# Side-chain replacements in a nanobody against a phage tail terminator

The starting design was a 124-residue nanobody directed at the tail terminator protein of a Lacticaseibacillus phage. All structures and binding outcomes here are model predictions, with nothing measured in an assay. Numbering is sequential along each chain rather than by an antibody scheme.

Target: MDFAERLRDKINALGQPIQTILGTLTEKESAALTTMPGGQVIRSYMDGEMDKRLQYQYAIKCQAARSAVANVQLWAVTNLLESLETVPSRDGSYHFDSIMITSQPAQSNADEAGFYYWTVDFSADLTTFKKE

Starting nanobody: QVQLQESGGGLVQPGGSLRLSCAASGRTFSSSTVGWFRQAPGKGREFVASIDSKNGETDYTDSVKGRFTISRDNAKNTMYLQMNNLKPEDTATYYCARWVYTRSGGRRTPEKHWGQGTQVTVSS

Co-folded model of the target and the binder:
Amino acid sequence: MDFAERLRDKINALGQPIQTILGTLTEKESAALTTMPGGQVIRSYMDGEMDKRLQYQYAIKCQAARSAVANVQLWAVTNLLESLETVPSRDGSYHFDSIMITSQPAQSNADEAGFYYWTVDFSADLTTFKKE
Amino acid sequence: QVQLQESGGGLVQPGGSLRLSCAASGRTFSSSTVGWFRQAPGKGREFVASIDSKNGETDYTDSVKGRFTISRDNAKNTMYLQMNNLKPEDTATYYCARWVYTRSGGRRTPEKHWGQGTQVTVSS
């Protein structure tokens, strides 16, 4: 089920300064799309179809000198997430229904290495289908 | 019932071009992903390109980016794949495909439609 890959590609198509990867932020300046705990199967059917609500975080890691870049990028991604009508699958494994922002854009305290984190949390409602 | 018919395949030299067509009969392309897959001998079917029927947004597998262009003509209910700078590794049977997701009783029912395929051979 390739939803995260398709969403990462849509985010990177914005052309923002920091490229988004799937999974975990690196030791350096980076941006990541992460699957979060708390995902739910809302409904399942005998043929393997499921209505799912999945939890995600989009995060940007950078040093204080780059705060303006991170803030601009975080809001650009947030606006994209709120505006998405489609996120087409390449293999028909899911249908995208909607995204809802669950925690508005926010900045963290610095870590030990002086990096700050800009995050937005959201849920995605998907219909998933059994692979043929 | 939707039926899909591919055309435009053939034999072409490396570096050449072909334009594939996929004509749909019955319902128009709506609320669906339409696109192209290909299958080389001894390999699985792979995604090539798609176009969203609502907003016209396109997607391409990496190996064809910059060389292939997917488009549609809603008036003719036809989808096209323009293939430029063809390479021997592009040799395959090309299938057009449409996913239709209909909502009934709060449930989505996937309906997949495949064409019969058209052969593309890139050879000296």

The nanobody's CDR3 lay against target Y45, E49, H95, T127 and F129, while CDR2 and the nearby framework met the loop around target R90. Salt bridges linked binder E57 to target K10, binder D59 to target R90, and the CDR3 arginines to target D47, E49 and D97. Each candidate was compared with the template, the best design up to that point.

## N55Y+K112Q

N55Y+K112Q was computed to be unfavorable. In the template, CDR2 residue N55 hydrogen-bonded to target T86, and CDR3 residue K112 grazed target D91, G92 and E132. The candidate could not be placed reliably, and neither replacement could be singled out.

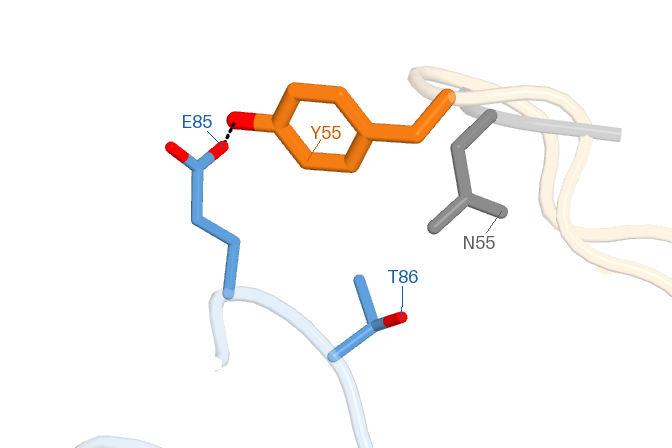
N55Y near target E85 and T86, with the old side chain gray, the new one orange and target residues blue. These views use one predicted model apiece and draw its polar contacts as dashes; only those that persist from model to model count as bonds in the text.

## R107D+K112D

Predicted affinity was lower with R107D+K112D. Binder R107 had rested against target Y45 and formed salt bridges with target D47 and E49. No dependable pose emerged, plausibly because both new aspartates would face acidic residues.

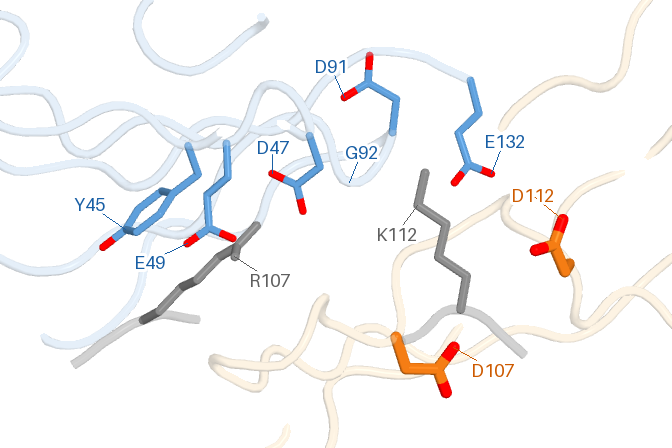
R107D+K112D overlaid on the template's pose, with target Y45, D47, E49, D91, G92 and E132.

## N55L+R108W+P110R

The triple replacement N55L+R108W+P110R gave a predicted loss. Binder R108 had contacted target E49, H95, D97, T127 and F129, with P110 also against F129 and N55 bonded to target T86. The new pose was too uncertain to apportion the effect.

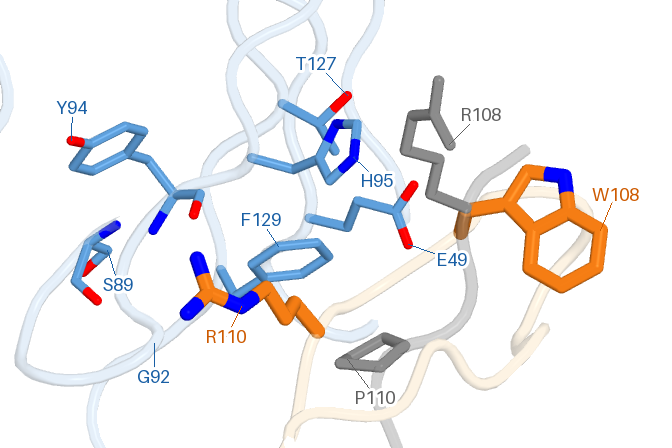
R108W+P110R overlaid on the template's pose, with target residues including H95, T127 and F129.

## D59L+K112N

D59L+K112N was predicted to diminish binding, and its position on the target was unresolved. Leucine could not keep the salt bridge from binder D59 to target R90, a likely cost, although K112N may have contributed.

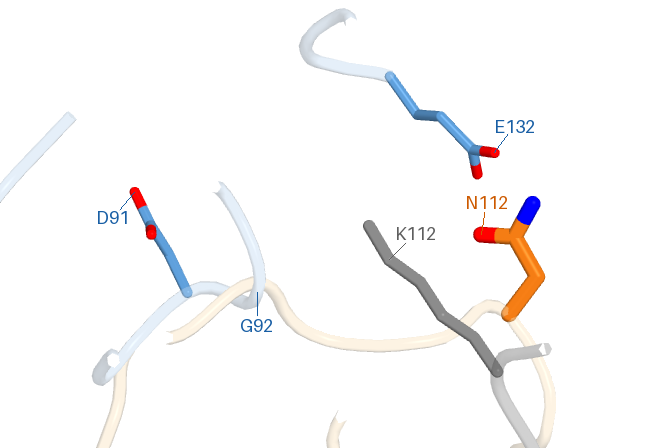
K112N overlaid on the template's pose, near target D91, G92 and E132.

## Y101D

Y101D alone lowered predicted affinity. The CDR3 tyrosine had lain against target H95 and F129. A short, charged aspartate probably could not cover those rings, and no reliable complex was found.

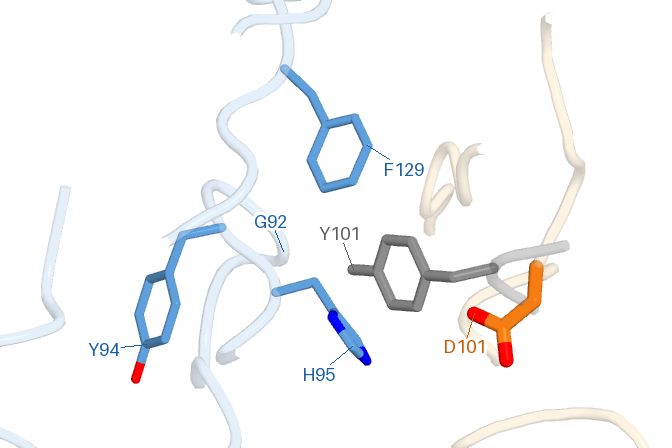
Y101D beside target G92, Y94, H95 and F129.

## Y101Q

Y101Q was also computed to be unfavorable, with an uncertain pose. Since glutamine is neutral, the two results suggested that losing the tyrosine's broad ring mattered, beyond any effect of charge.

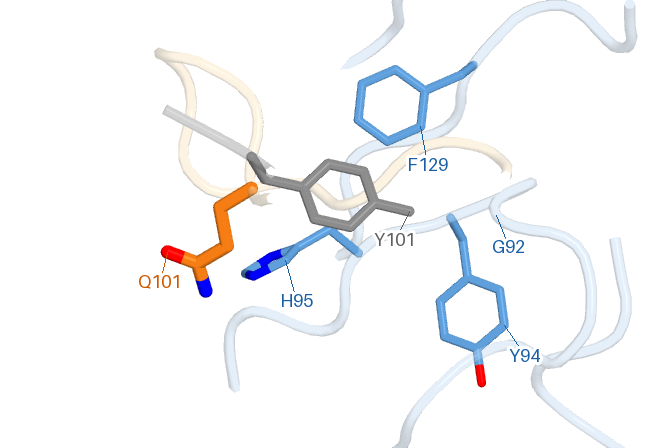
Y101Q overlaid on the template's pose, beside target G92, Y94, H95 and F129.

## D59Y+K112Y

A predicted loss followed D59Y+K112Y. Tyrosine can stack against arginine but cannot supply the charge that binder D59 had offered target R90. With two changes and no settled pose, that explanation remained tentative.

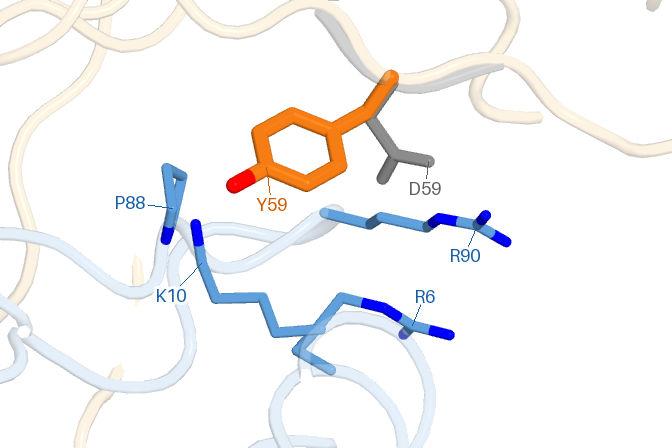
D59Y overlaid on the template's pose, near target R6, K10, P88 and R90.

## R108W

R108W by itself was predicted to boost binding and became the template. Tryptophan kept the arginine's packing against target H95, T127 and F129, gave up hydrogen bonds to target E49 and H95, and exchanged the salt bridge to target D97 for a hydrogen bond. Binder Y101 and K112 gained hydrogen bonds to the target backbone at Y94 and D91, respectively. The rigid indole may have seated CDR3 better on this partly aromatic surface.

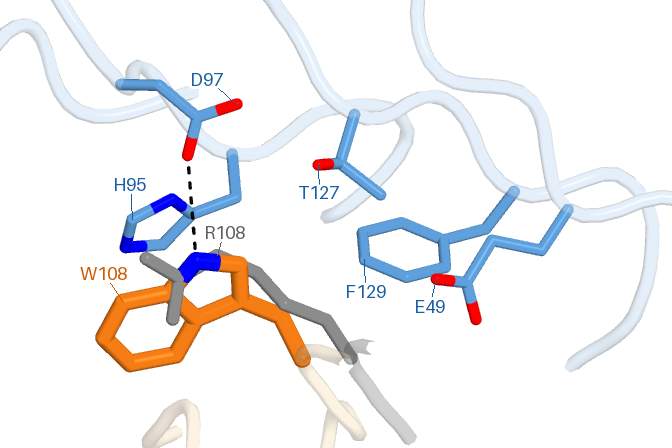
R108W with target E49, H95, D97, T127 and F129.

## E57R+Y101H

Predicted affinity was much lower with E57R+Y101H, and the pose was unreliable. Arginine would put a positive charge where binder E57 had paired with target K10. Histidine would shrink the ring at 101, which now met target G92, Y94, H95 and F129. Either could have been responsible.

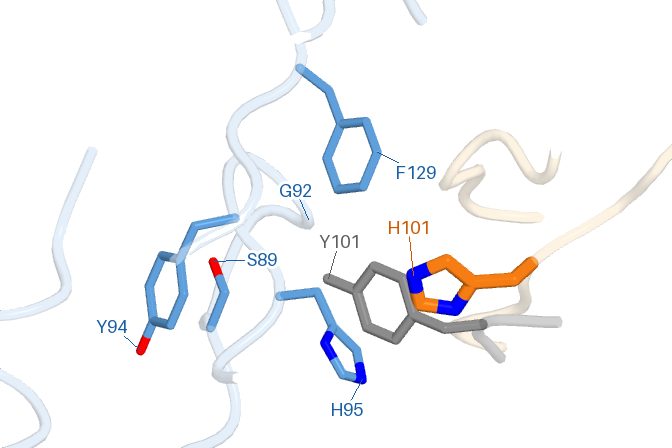
Y101H overlaid on the template's pose, near target G92, Y94, H95 and F129.

## D59E+R107L

D59E+R107L produced a large predicted loss and no trustworthy placement. Binder D59 now bridged target R6 and R90, close to the like-charged target D9, and glutamate kept the charge but lengthened its reach. Leucine at 107 could not pair with target D47 or E49, perhaps the greater cost.

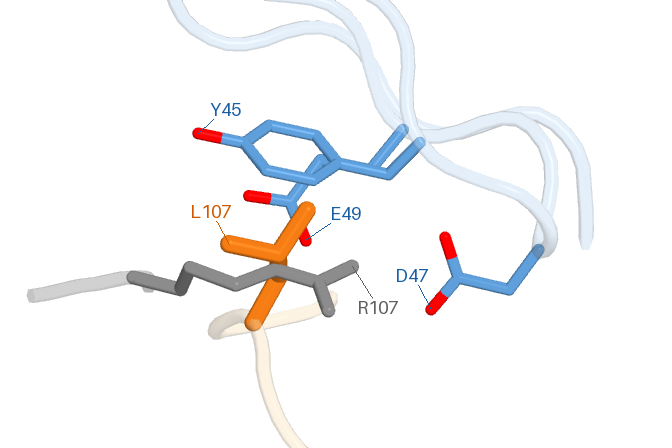
R107L overlaid on the template's pose, with target Y45, D47 and E49.

## D52E+Y101D+K112E

D52E+Y101D+K112E was computed to be strongly unfavorable. CDR2 residue D52 had only brushed target P88. The other replacements removed the ring at 101 and put an acid where binder K112 had bonded to the backbone of target D91. Both were plausible costs, though the pose was indeterminate.

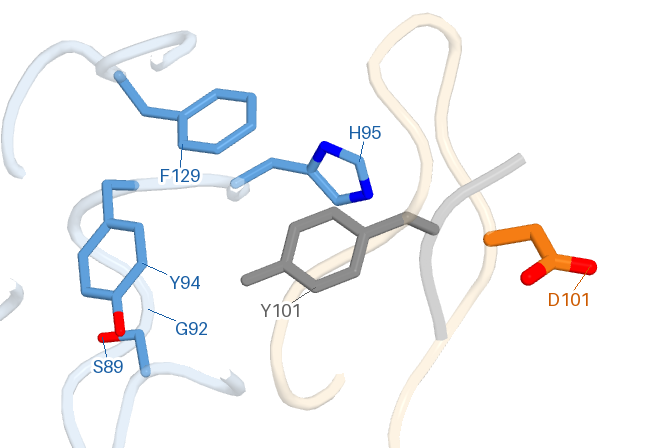
Y101D near target S89, G92, Y94, H95 and F129.

## W99Y+Y101D

With W99Y+Y101D, predicted affinity fell sharply and the binder found no clear seat. In this template, CDR3 residue W99 made only light contact with target S89 and R90. Y101D had already been unfavorable alone, so little could be inferred about W99Y.

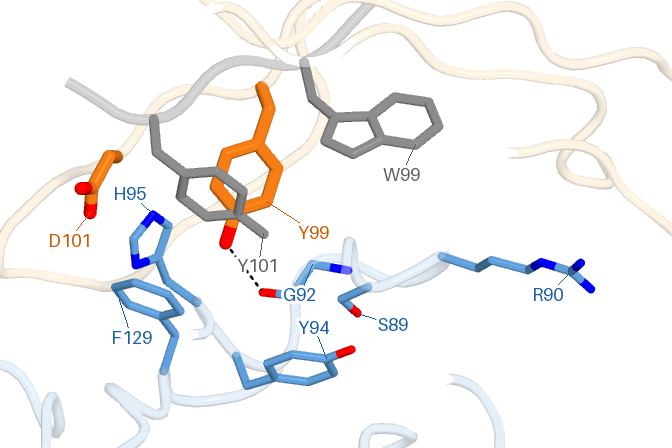
W99Y+Y101D with target S89, R90, G92, Y94, H95 and F129.

## P110R

P110R alone was predicted to diminish binding greatly. The proline had sat against target F129 and may have restrained CDR3, but without a dependable new pose the contacts could not establish a cause.

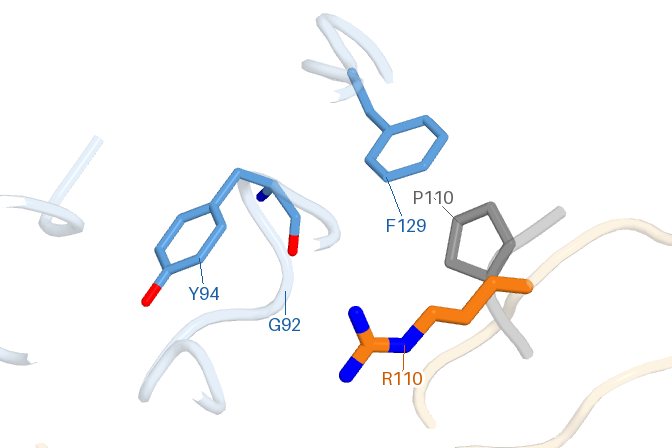
P110R overlaid on the template's pose, near target G92, Y94 and F129.

## N55G+G105L+K112E

N55G+G105L+K112E brought a large predicted loss. Binder N55 now only skimmed target T86, and G105 in CDR3 had no stable contact. Glutamate at 112 might have been repelled by target D91 and E132, but the unresolved pose left this open.

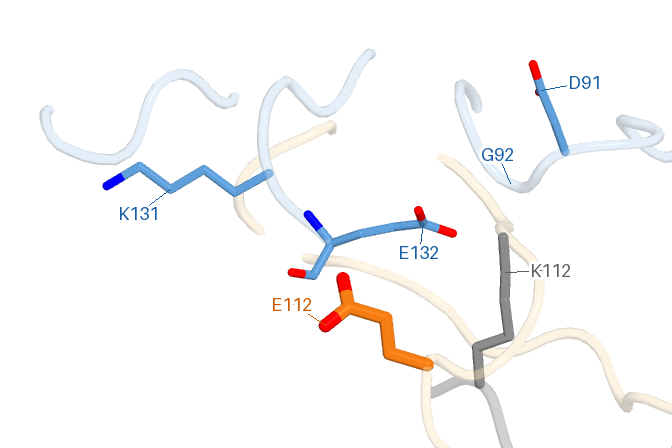
K112E overlaid on the template's pose, with target D91, G92, K131 and E132.

## T33D+P110R+K112L

T33D+P110R+K112L gave a predicted gain and was carried forward as the template. Binder R110 hydrogen-bonded to the backbone of target G92 and K130 and lay against G92 and F129. L112 traded the lysine's bond to target D91 for contact with target E132, while position 33 in CDR1 still had no persistent contact. Binder F37, D52 and K54 gained packing against target D91, P88 and T86, respectively, and binder D59 no longer sat close to target D9.

Because P110R alone had been strongly unfavorable, its effect evidently depended on one or both companions. Removing the nearby positive charge at 112 may have accommodated the arginine.

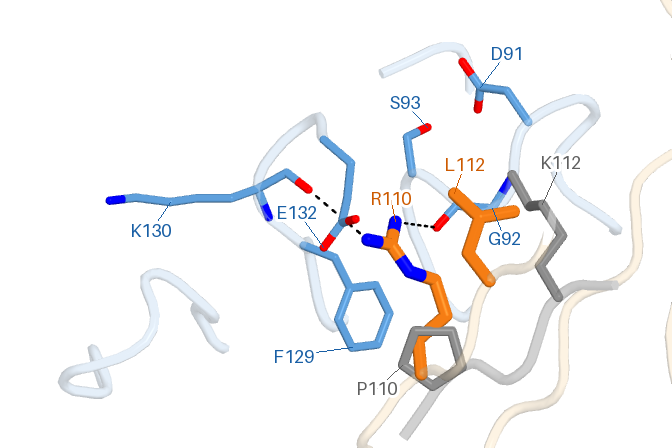
P110R+K112L with target D91, G92, S93, F129, K130 and E132.

## T28G+V34L

T28G+V34L was computed to be favorable and became the template. Neither CDR1 position contacted the target consistently before or after, although binder E57 gained contact with target P88. The contacts did not explain the result, and any effect was presumably indirect.

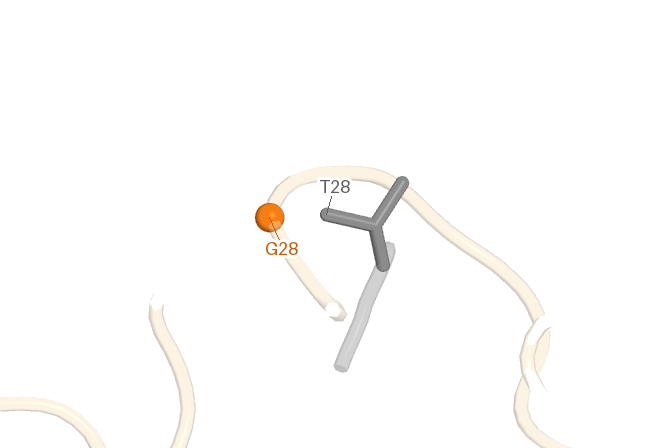
T28G with the old binder overlaid on the new pose and no target residue close enough to draw.

## L34V+R110P

Predicted affinity was far lower with the double reversion L34V+R110P, which had no reliable pose. Proline could not reproduce the hydrogen bonds from binder R110 to target G92 and K130. Since V34 had been tolerated alongside R110 earlier, losing the arginine was the likelier cause.

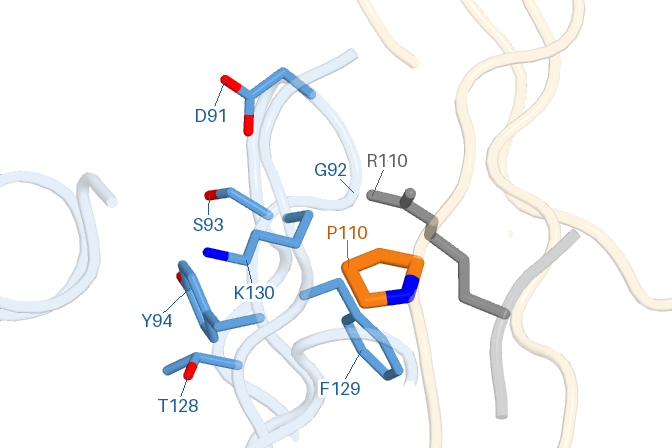
R110P overlaid on the template's pose, with target residues including G92, F129 and K130.

## The resulting design

The best design carried T28G+T33D+V34L+R108W+P110R+K112L. Its predicted affinity was far higher than the starting design's, and its interface was modelled with moderate confidence.

Final nanobody: QVQLQESGGGLVQPGGSLRLSCAASGRGFSSSDLGWFRQAPGKGREFVASIDSKNGETDYTDSVKGRFTISRDNAKNTMYLQMNNLKPEDTATYYCARWVYTRSGGRWTRELHWGQGTQVTVSS

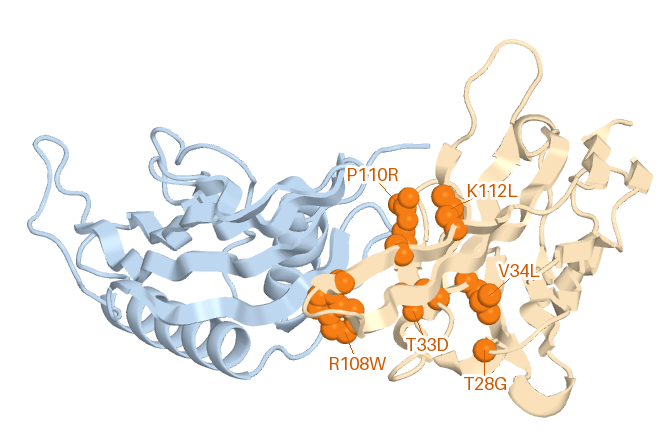
The final complex, with the target pale blue, the binder pale orange and side chains that differ from the start as orange spheres.

## What this target wants from a binder

The predictions favored aromatic side chains on the surface around target H95: tyrosine at binder 101, also meeting target Y94 and F129, and tryptophan at 108, also meeting target T127. These two preferences were supported by single replacements.

Complementary charges appeared to anchor the flanks, with binder R107 facing target D47 and E49, binder E57 facing target K10, and binder D59 facing target R6 and R90, although these were only changed in combinations. Binder F37, F47, Y60 and W99 held the target's R90–G92 loop. Arginine at 110, bonding to the target backbone, was favored only in designs that also carried D33 and L112.

The predictions argued against smaller polar residues at 101, disturbing the flanking salt bridges, acids at 107 or 112, and introducing R110 without its companions.